Shaping a minibinder against a luciferase-like monooxygenase

The target was a luciferase-like monooxygenase from Actinomycetes, or possibly one domain of it. Its site was a patchwork of loops and helices, facing a strand, two helices and adjoining loops of a 79-residue binder.

Target sequence: MRLGVVVMQTRPWRQLAADFRLVEELGYDAAYVYDHLTHPTAAGGWLGDGFTTLAAAAGVTERIELGPLVASGALHSPVALARLAATVQDVSGGRLVLGLGAGAPGCALADRDETVTGGQLSARLVDVVEGLAAVWGGATEWRGRATGFSGVETTPLPPGVERPFLLLAAHGPKALALTARHADGWNTYGGPGSTVLAPEEFWGAVRDQSRRLEDACGAEGRDPASMRHSLLLGFGSVRPTASVEAYRDAIGRAEELGFDELVVYGPFAEPGDHFHSEVDVHAEVLTAGR

Starting binder: DTKVIVELEYESGKVEELEAELNPYLASMSFKDIAKMLVFEFQVDYDIDDYAIARVRFFDKESGELLADYTIEELREDN

Computed backbone of the complex, before any changes:
Amino acid sequence: MRLGVVVMQTRPWRQLAADFRLVEELGYDAAYVYDHLTHPTAAGGWLGDGFTTLAAAAGVTERIELGPLVASGALHSPVALARLAATVQDVSGGRLVLGLGAGAPGCALADRDETVTGGQLSARLVDVVEGLAAVWGGATEWRGRATGFSGVETTPLPPGVERPFLLLAAHGPKALALTARHADGWNTYGGPGSTVLAPEEFWGAVRDQSRRLEDACGAEGRDPASMRHSLLLGFGSVRPTASVEAYRDAIGRAEELGFDELVVYGPFAEPGDHFHSEVDVHAEVLTAGR
Amino acid sequence: DTKVIVELEYESGKVEELEAELNPYLASMSFKDIAKMLVFEFQVDYDIDDYAIARVRFFDKESGELLADYTIEELREDN
């Protein structure tokens, strides 16, 4: 089981740099950041840019994978996103995990004078992912449903740099089909409504999401074992970092459901905050085995 | 944690119930804000008309008391 950790970019770089070093020293396999213009969990405080933070984090870490969990399709276009991702991939020495998703409430559209449906946000994700595939394939022009590019005469990657790992957050049939066709990994938080569920109902929702992914893979002729299966926990009723026992139970349940990666929130929130955890809980799980 | 039943009524007239256990962070939110979050999750993550929510209700799980009731129109208002 791979273990990932969310490092919320809510502090000035001097403190945040120490946070990235700490999670690497603890033995985490990946550190993830938000890619939001705003978020309720950061209300009244600072929230730094995702990709520029990751580029800086690459400079203060040596081993840990780095990525957004997730970048929003609503905020990005294929060529610009490919260039951001290729630059962080190069700077990090091949450690970028490019997490993509459709978007989050108010977070992706805060800087836009528009109203969009969930279906329109999902369609933007399709264009971004398929456009990225075209860019990585060397296309100098491409046309999607609503977007396209032409005259891209620069190479998609620096010499000797491979395209980033693509992790898609997906729950509905369109996004799951897109995942089966294009992704190196799949991420879920349990799906719509899961965050309010009681713990056993939550695990039932996670099982249903895994089944939906398997069905989408079957329909696309993709082996579901050929991709990373990633689960994000800690926002809802299941809090793995509440204790060593809770963390080990969550690992065991995620493994039983076929997940390869479990992602938790880092030990950086103050006591009394829902996301608060003790560093010693993380240290014991990562050192004593998982 | 606060135990409620969340009733999702779709535009089709179908009803789905969620057995909820609200952690302290979610319980500190208003029911209206929880409803907005749920509506957006269904619209964005499932992206099909079968999940077009018309109404969200909250009931106390033990007593069955109606705690809150919002139409989609009420959830789209700024007030």

The structures and effects on binding were computed, so they are presumably sensible estimates, but none was measured. Each candidate was made from, and compared with, the best design so far, called the template. Residues numbered above 79 belong to the target; the rest are the binder's unless stated otherwise.

The first candidate had phenylalanine in place of Ala20, a strand residue touching Val196, and tyrosine in place of Val44, which grazed the target near Gly103 and Leu121. Predicted affinity was lower. Phe20 still touched Val196 and Tyr44 reached Pro105 and Leu121, but Glu19 lost its backbone hydrogen bond to Ala198. The added bulk may have displaced the strand.

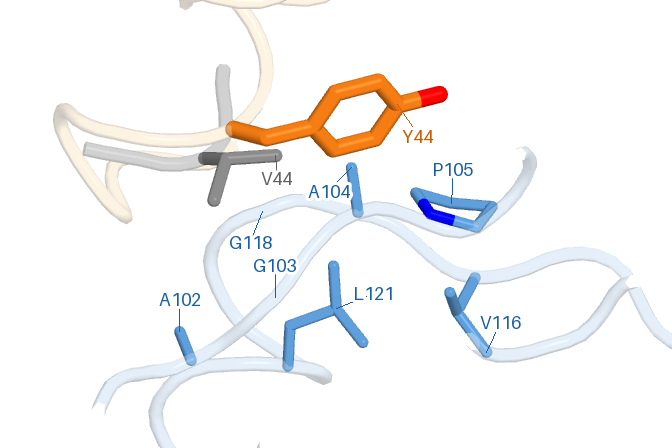
Tyrosine in place of Val44 near Pro105 and Leu121, with the old side chain gray, the new one orange and target residues blue. Dashes in these pictures mark polar contacts in a single prediction; the discussion ignores those that don't recur across predictions.

Next came arginine in place of Ala20, tyrosine in place of Phe40, serine in place of Glu41 and glutamate in place of Asp45. Phe40 had rested on Ala104, Pro105 and Leu121; Glu41 had hydrogen-bonded to Gly193, and Asp45 to Gly172 and Tyr189. The calculation strongly disfavored this combination. No reliable binding arrangement emerged, possibly because two polar anchors changed together.

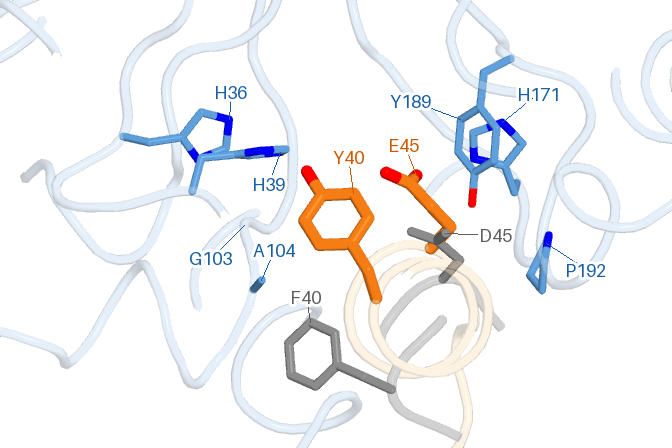
Glutamate in place of Asp45 and tyrosine in place of Phe40, with Ala104, His171, Tyr189 and Pro192.

Another candidate put methionine in place of both Leu18 and Phe40, glutamate in place of Tyr25, and aspartate in place of Glu41. Leu18 had touched Leu197, and Tyr25 the target's Thr41, Phe235 and His274. Predicted affinity was far lower, and the binder could not be placed with confidence. Replacing a packed ring with a charge, or shortening Glu41, could have been responsible.

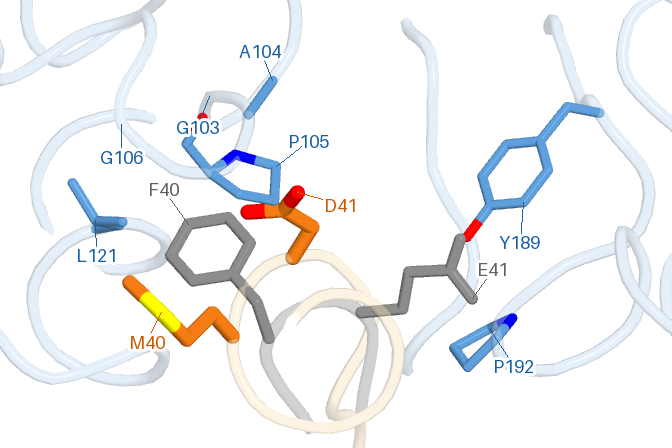
Aspartate in place of Glu41 and methionine in place of Phe40, laid onto the earlier pose near Pro105, Tyr189 and Pro192.

Phenylalanine in place of Leu26, which touched Val196, was paired with tyrosine in place of Phe40, beside Pro105. The pair was predicted to be harmless but no help. Phe26 added Thr195 and Phe235, while Tyr40 traded Leu121 for hydrogen bonds to the backbone of Gly103 and Ala104. Gains and losses may have balanced, and the template stayed.

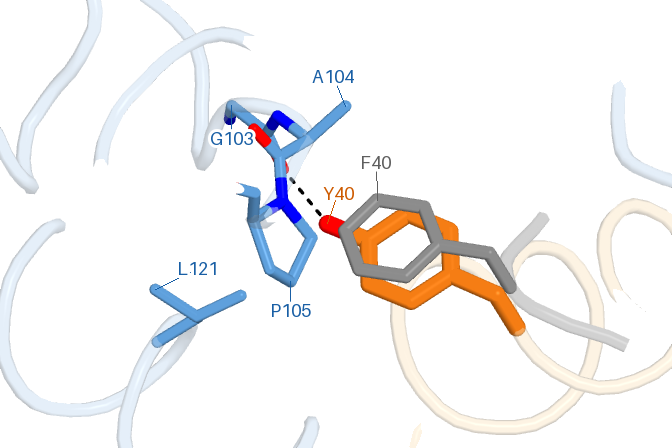
Tyrosine in place of Phe40, with Gly103, Ala104, Pro105 and Leu121.

Then came tyrosine in place of Glu19, which lay near the like-charged Glu201, and glutamine in place of Asp47, which hydrogen-bonded to Ser122 and touched Lys174. Predicted affinity was essentially unchanged. Tyr19 kept the backbone bond to Ala198, while Gln47 only brushed the target. Relief from repulsion perhaps offset the weaker loop contact.

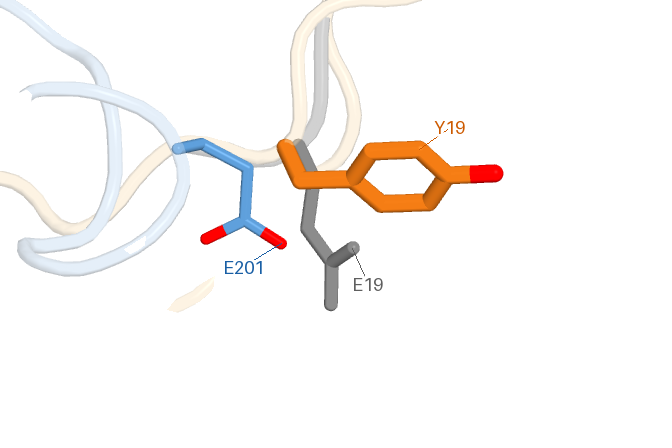
Tyrosine in place of Glu19, beside Glu201.

The following candidate had valine in place of Glu21, whose backbone paired with Val196, and histidine in place of Asp47, the partner of Ser122. It was disfavored by the calculation. Val21 preserved the pairing, but His47 touched only Lys174, and Glu19 lost its bond to Ala198. Histidine probably suited the neighboring lysine less than an acid did.

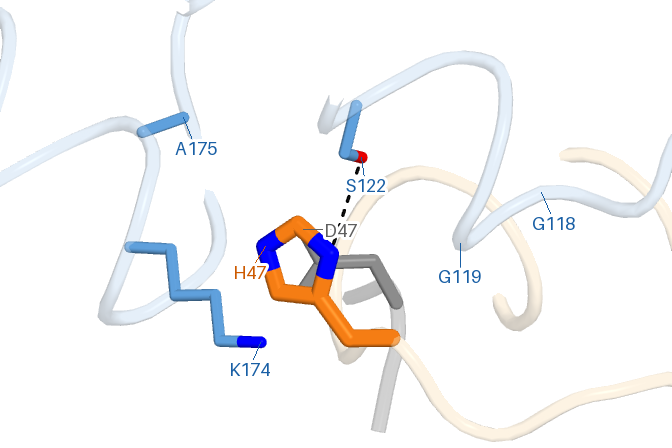
Histidine in place of Asp47, near Ser122 and Lys174.

Glutamine was then tried in place of both Tyr25, the ring against Phe235 and His274, and Asp47, beside Ser122. These mutations were predicted to be harmful. Gln25 hydrogen-bonded to His274 but left Phe235 and the target's Thr41, while Gln47 rested on Ala102 and Ser122. Since Gln47 had appeared earlier without a net cost, the missing ring was the likelier cause.

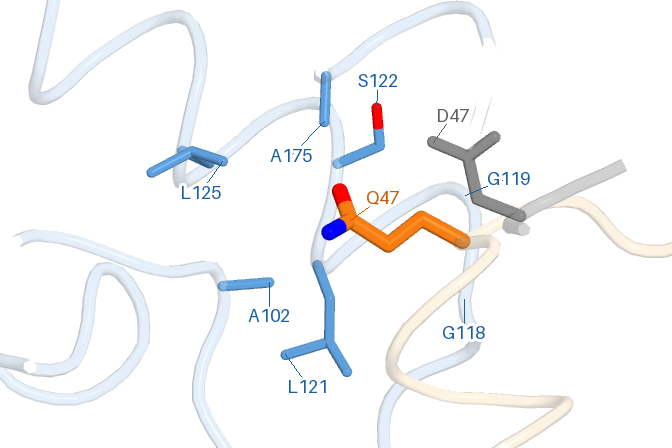
Glutamine in place of Asp47, near Ala102, Leu121 and Ser122.

Tyrosine in place of Phe31, which had no stable target contact, came with histidine in place of Phe40, on the Pro105 patch. The calculation was indifferent. Tyr31 likewise made no lasting contact, and His40 kept Ala104 and Pro105 but lost Leu121. Position 40 apparently tolerated a more polar side chain.

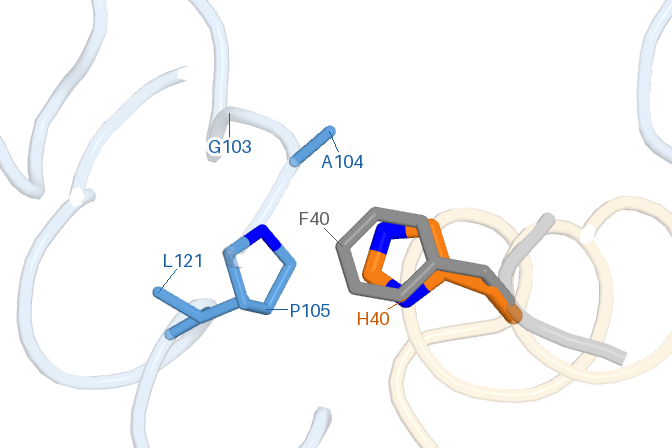
Histidine in place of Phe40, with Ala104, Pro105 and Leu121.

The next candidate carried aspartate in place of Glu19, serine in place of Asn23, phenylalanine in place of Tyr25 and glutamate in place of Asp50. Glu19 had bordered Glu201, Asn23 had hydrogen-bonded to the backbone of Phe235 and Gly236, Tyr25 had touched Phe235 and His274, and Asp50 had no regular partner. Predicted affinity was higher, making this the template. Phe25 kept the tyrosine's contacts and added the target's Pro40, and Ser23 lay against Gly236. Asp19 and Glu50 behaved like their predecessors. A ring without a hydroxyl may have fitted better, although no mutation was tested alone.

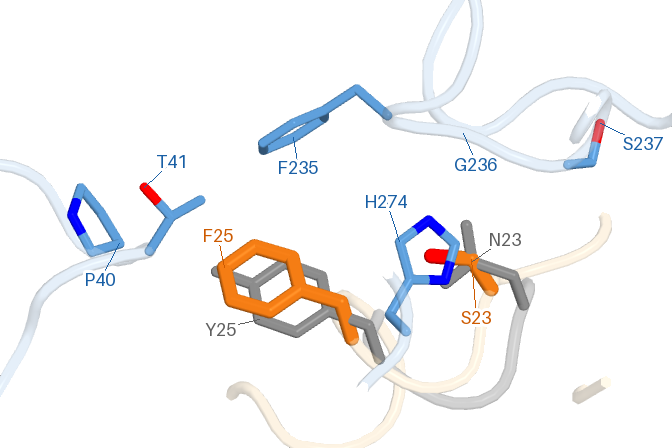
Phenylalanine in place of Tyr25 and serine in place of Asn23, with the target's Pro40, Thr41, Phe235, Gly236 and His274.

Tyrosine in place of Leu26, against Val196, was combined with alanine in place of Gln43, which skimmed Gly118. The calculation favored the pair, and both were carried forward. Tyr26 spread across Thr195, Val196 and Phe235 and hydrogen-bonded to Thr195, while Ala43 stayed marginal. A ring with a polar tip plausibly matched this mixed surface, though the alanine may have contributed.

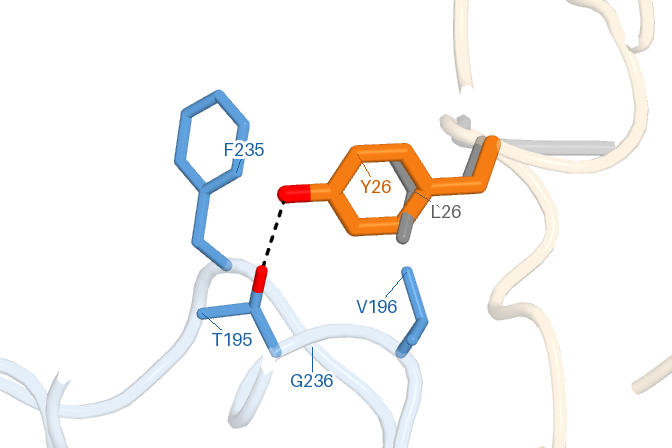
Tyrosine in place of Leu26, with Thr195, Val196 and Phe235.

Then came proline in place of Asp19, phenylalanine in place of Tyr26, arginine in place of Phe42 and lysine in place of Tyr46. Asp19 had bonded to Ala198, Tyr26 to Thr195 and Tyr46 to Gln209; Phe42 and Tyr46 had both leaned on Pro192. Predicted affinity was much lower. Pro19, lacking an amide hydrogen, lost the backbone bond, and Phe26 lost the bond to Thr195. Arg42 still touched Pro192, but Lys46 had no persistent contact. These losses probably accumulated.

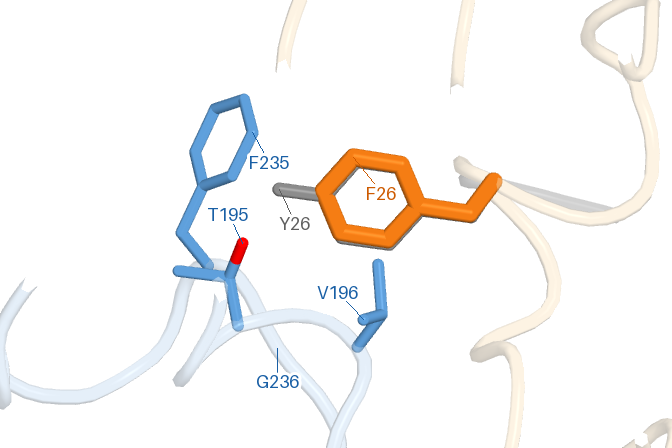
Phenylalanine in place of Tyr26, with Thr195, Val196 and Phe235.

Glutamate in place of Ala27, which had no settled target contact, accompanied glutamine in place of Phe40, still on Ala104, Pro105 and Leu121. Together they were predicted to be helpful and entered the template. Glu27 found no steady partner, Gln40 touched only Pro105, and Asp47 regained a previously lost hydrogen bond to Ser122. The contacts did not clearly explain the gain.

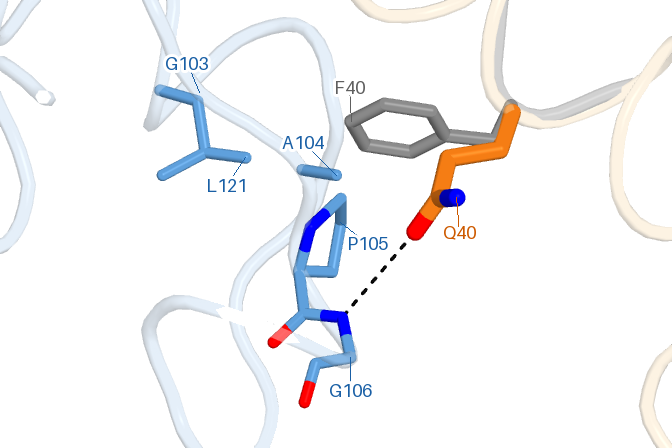
Glutamine in place of Phe40, near Ala104, Pro105 and Leu121.

Another candidate had isoleucine in place of both Leu22 and Tyr51, asparagine in place of Pro24, and methionine in place of Phe25. Leu22 had touched Val196, Tyr51 had hydrogen-bonded to Arg212, Pro24 had met Arg239 and His274, and Phe25 had lain against Phe235. The set was predicted to be very harmful. Ile22 nearly left Val196, Ile51 lost Arg212, and Asn24 bonded to His274 but lost Arg239. Met25 exchanged the target's Pro40 for Phe275. The interface seemed to have loosened in several places.

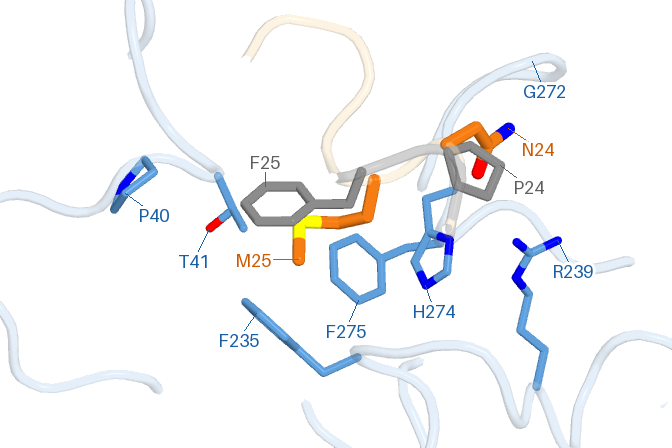
Methionine in place of Phe25 and asparagine in place of Pro24, with Phe235, Arg239, His274 and Phe275.

Arginine in place of Tyr46 came with threonine in place of Arg57. Tyr46 had covered His171, Gly172 and Pro192 and bonded to Gln209; Arg57 had no consistent contact. The calculation disfavored this candidate. Arg46 retained only Pro192, Thr57 gained nothing, and Tyr51 lost its bond to Arg212. As with lysine, a flexible positive side chain seemed a poor substitute for a ring near that target arginine.

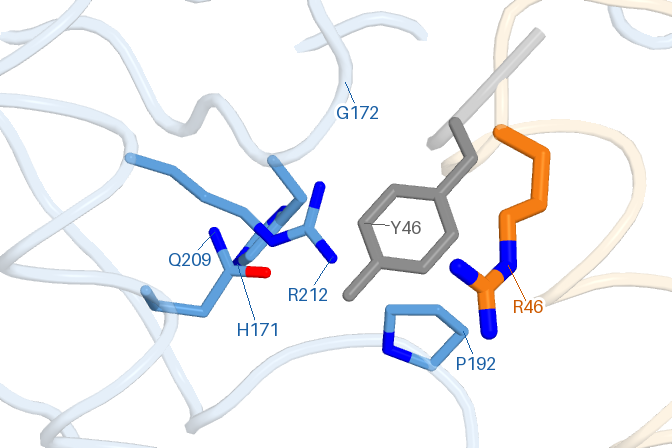
Arginine in place of Tyr46, with His171, Pro192, Gln209 and Arg212.

Asparagine in place of Tyr26, the partner of Thr195, was paired with histidine in place of Asp47, which now formed a salt bridge with Lys174. Predicted affinity was far lower. Asn26 scarcely reached Thr195 and Val196, and His47 kept the Ser122 hydrogen bond without the salt bridge. Lost packing and lost charge pairing probably both mattered.

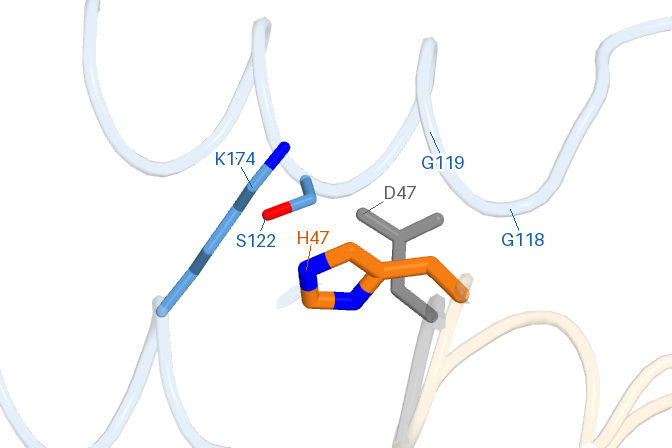
Histidine in place of Asp47, beside Ser122 and Lys174.

The best design overall was therefore the template carrying Asp19, Ser23, Phe25, Tyr26, Glu27, Gln40, Ala43 and Glu50. The calculation favored it by a large margin over the start and modelled its interface confidently.

Final binder: DTKVIVELEYESGKVEELDAELSPFYESMSFKDIAKMLVQEFAVDYDIDEYAIARVRFFDKESGELLADYTIEELREDN

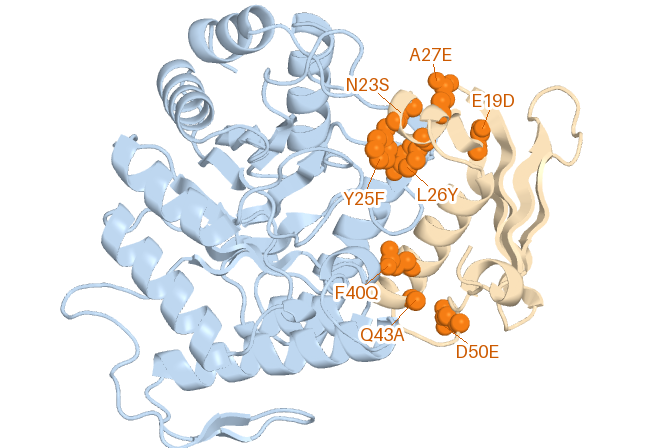
The final complex, with the target pale blue, the binder pale orange and side chains that differ from the start as orange spheres.

Because mutations came in groups, the lessons for single positions remained inferences. The predictions favored a strand whose backbone at positions 19 and 21 paired with Ala198 and Val196, with Ala20 and Leu22 alongside. They favored aromatic rings near Phe235: phenylalanine at 25, and tyrosine at 26, bonding to Thr195. Around Pro192 they favored keeping Glu41, Phe42, Asp45 and Tyr46, with Asp47 facing Lys174 and Tyr51 reaching Arg212. Position 40 accepted several side chains, including glutamine.

The predictions argued against proline at 19, bulky residues at 20, giving up the rings at 25 and 26, positive charge at 46 and histidine at 47.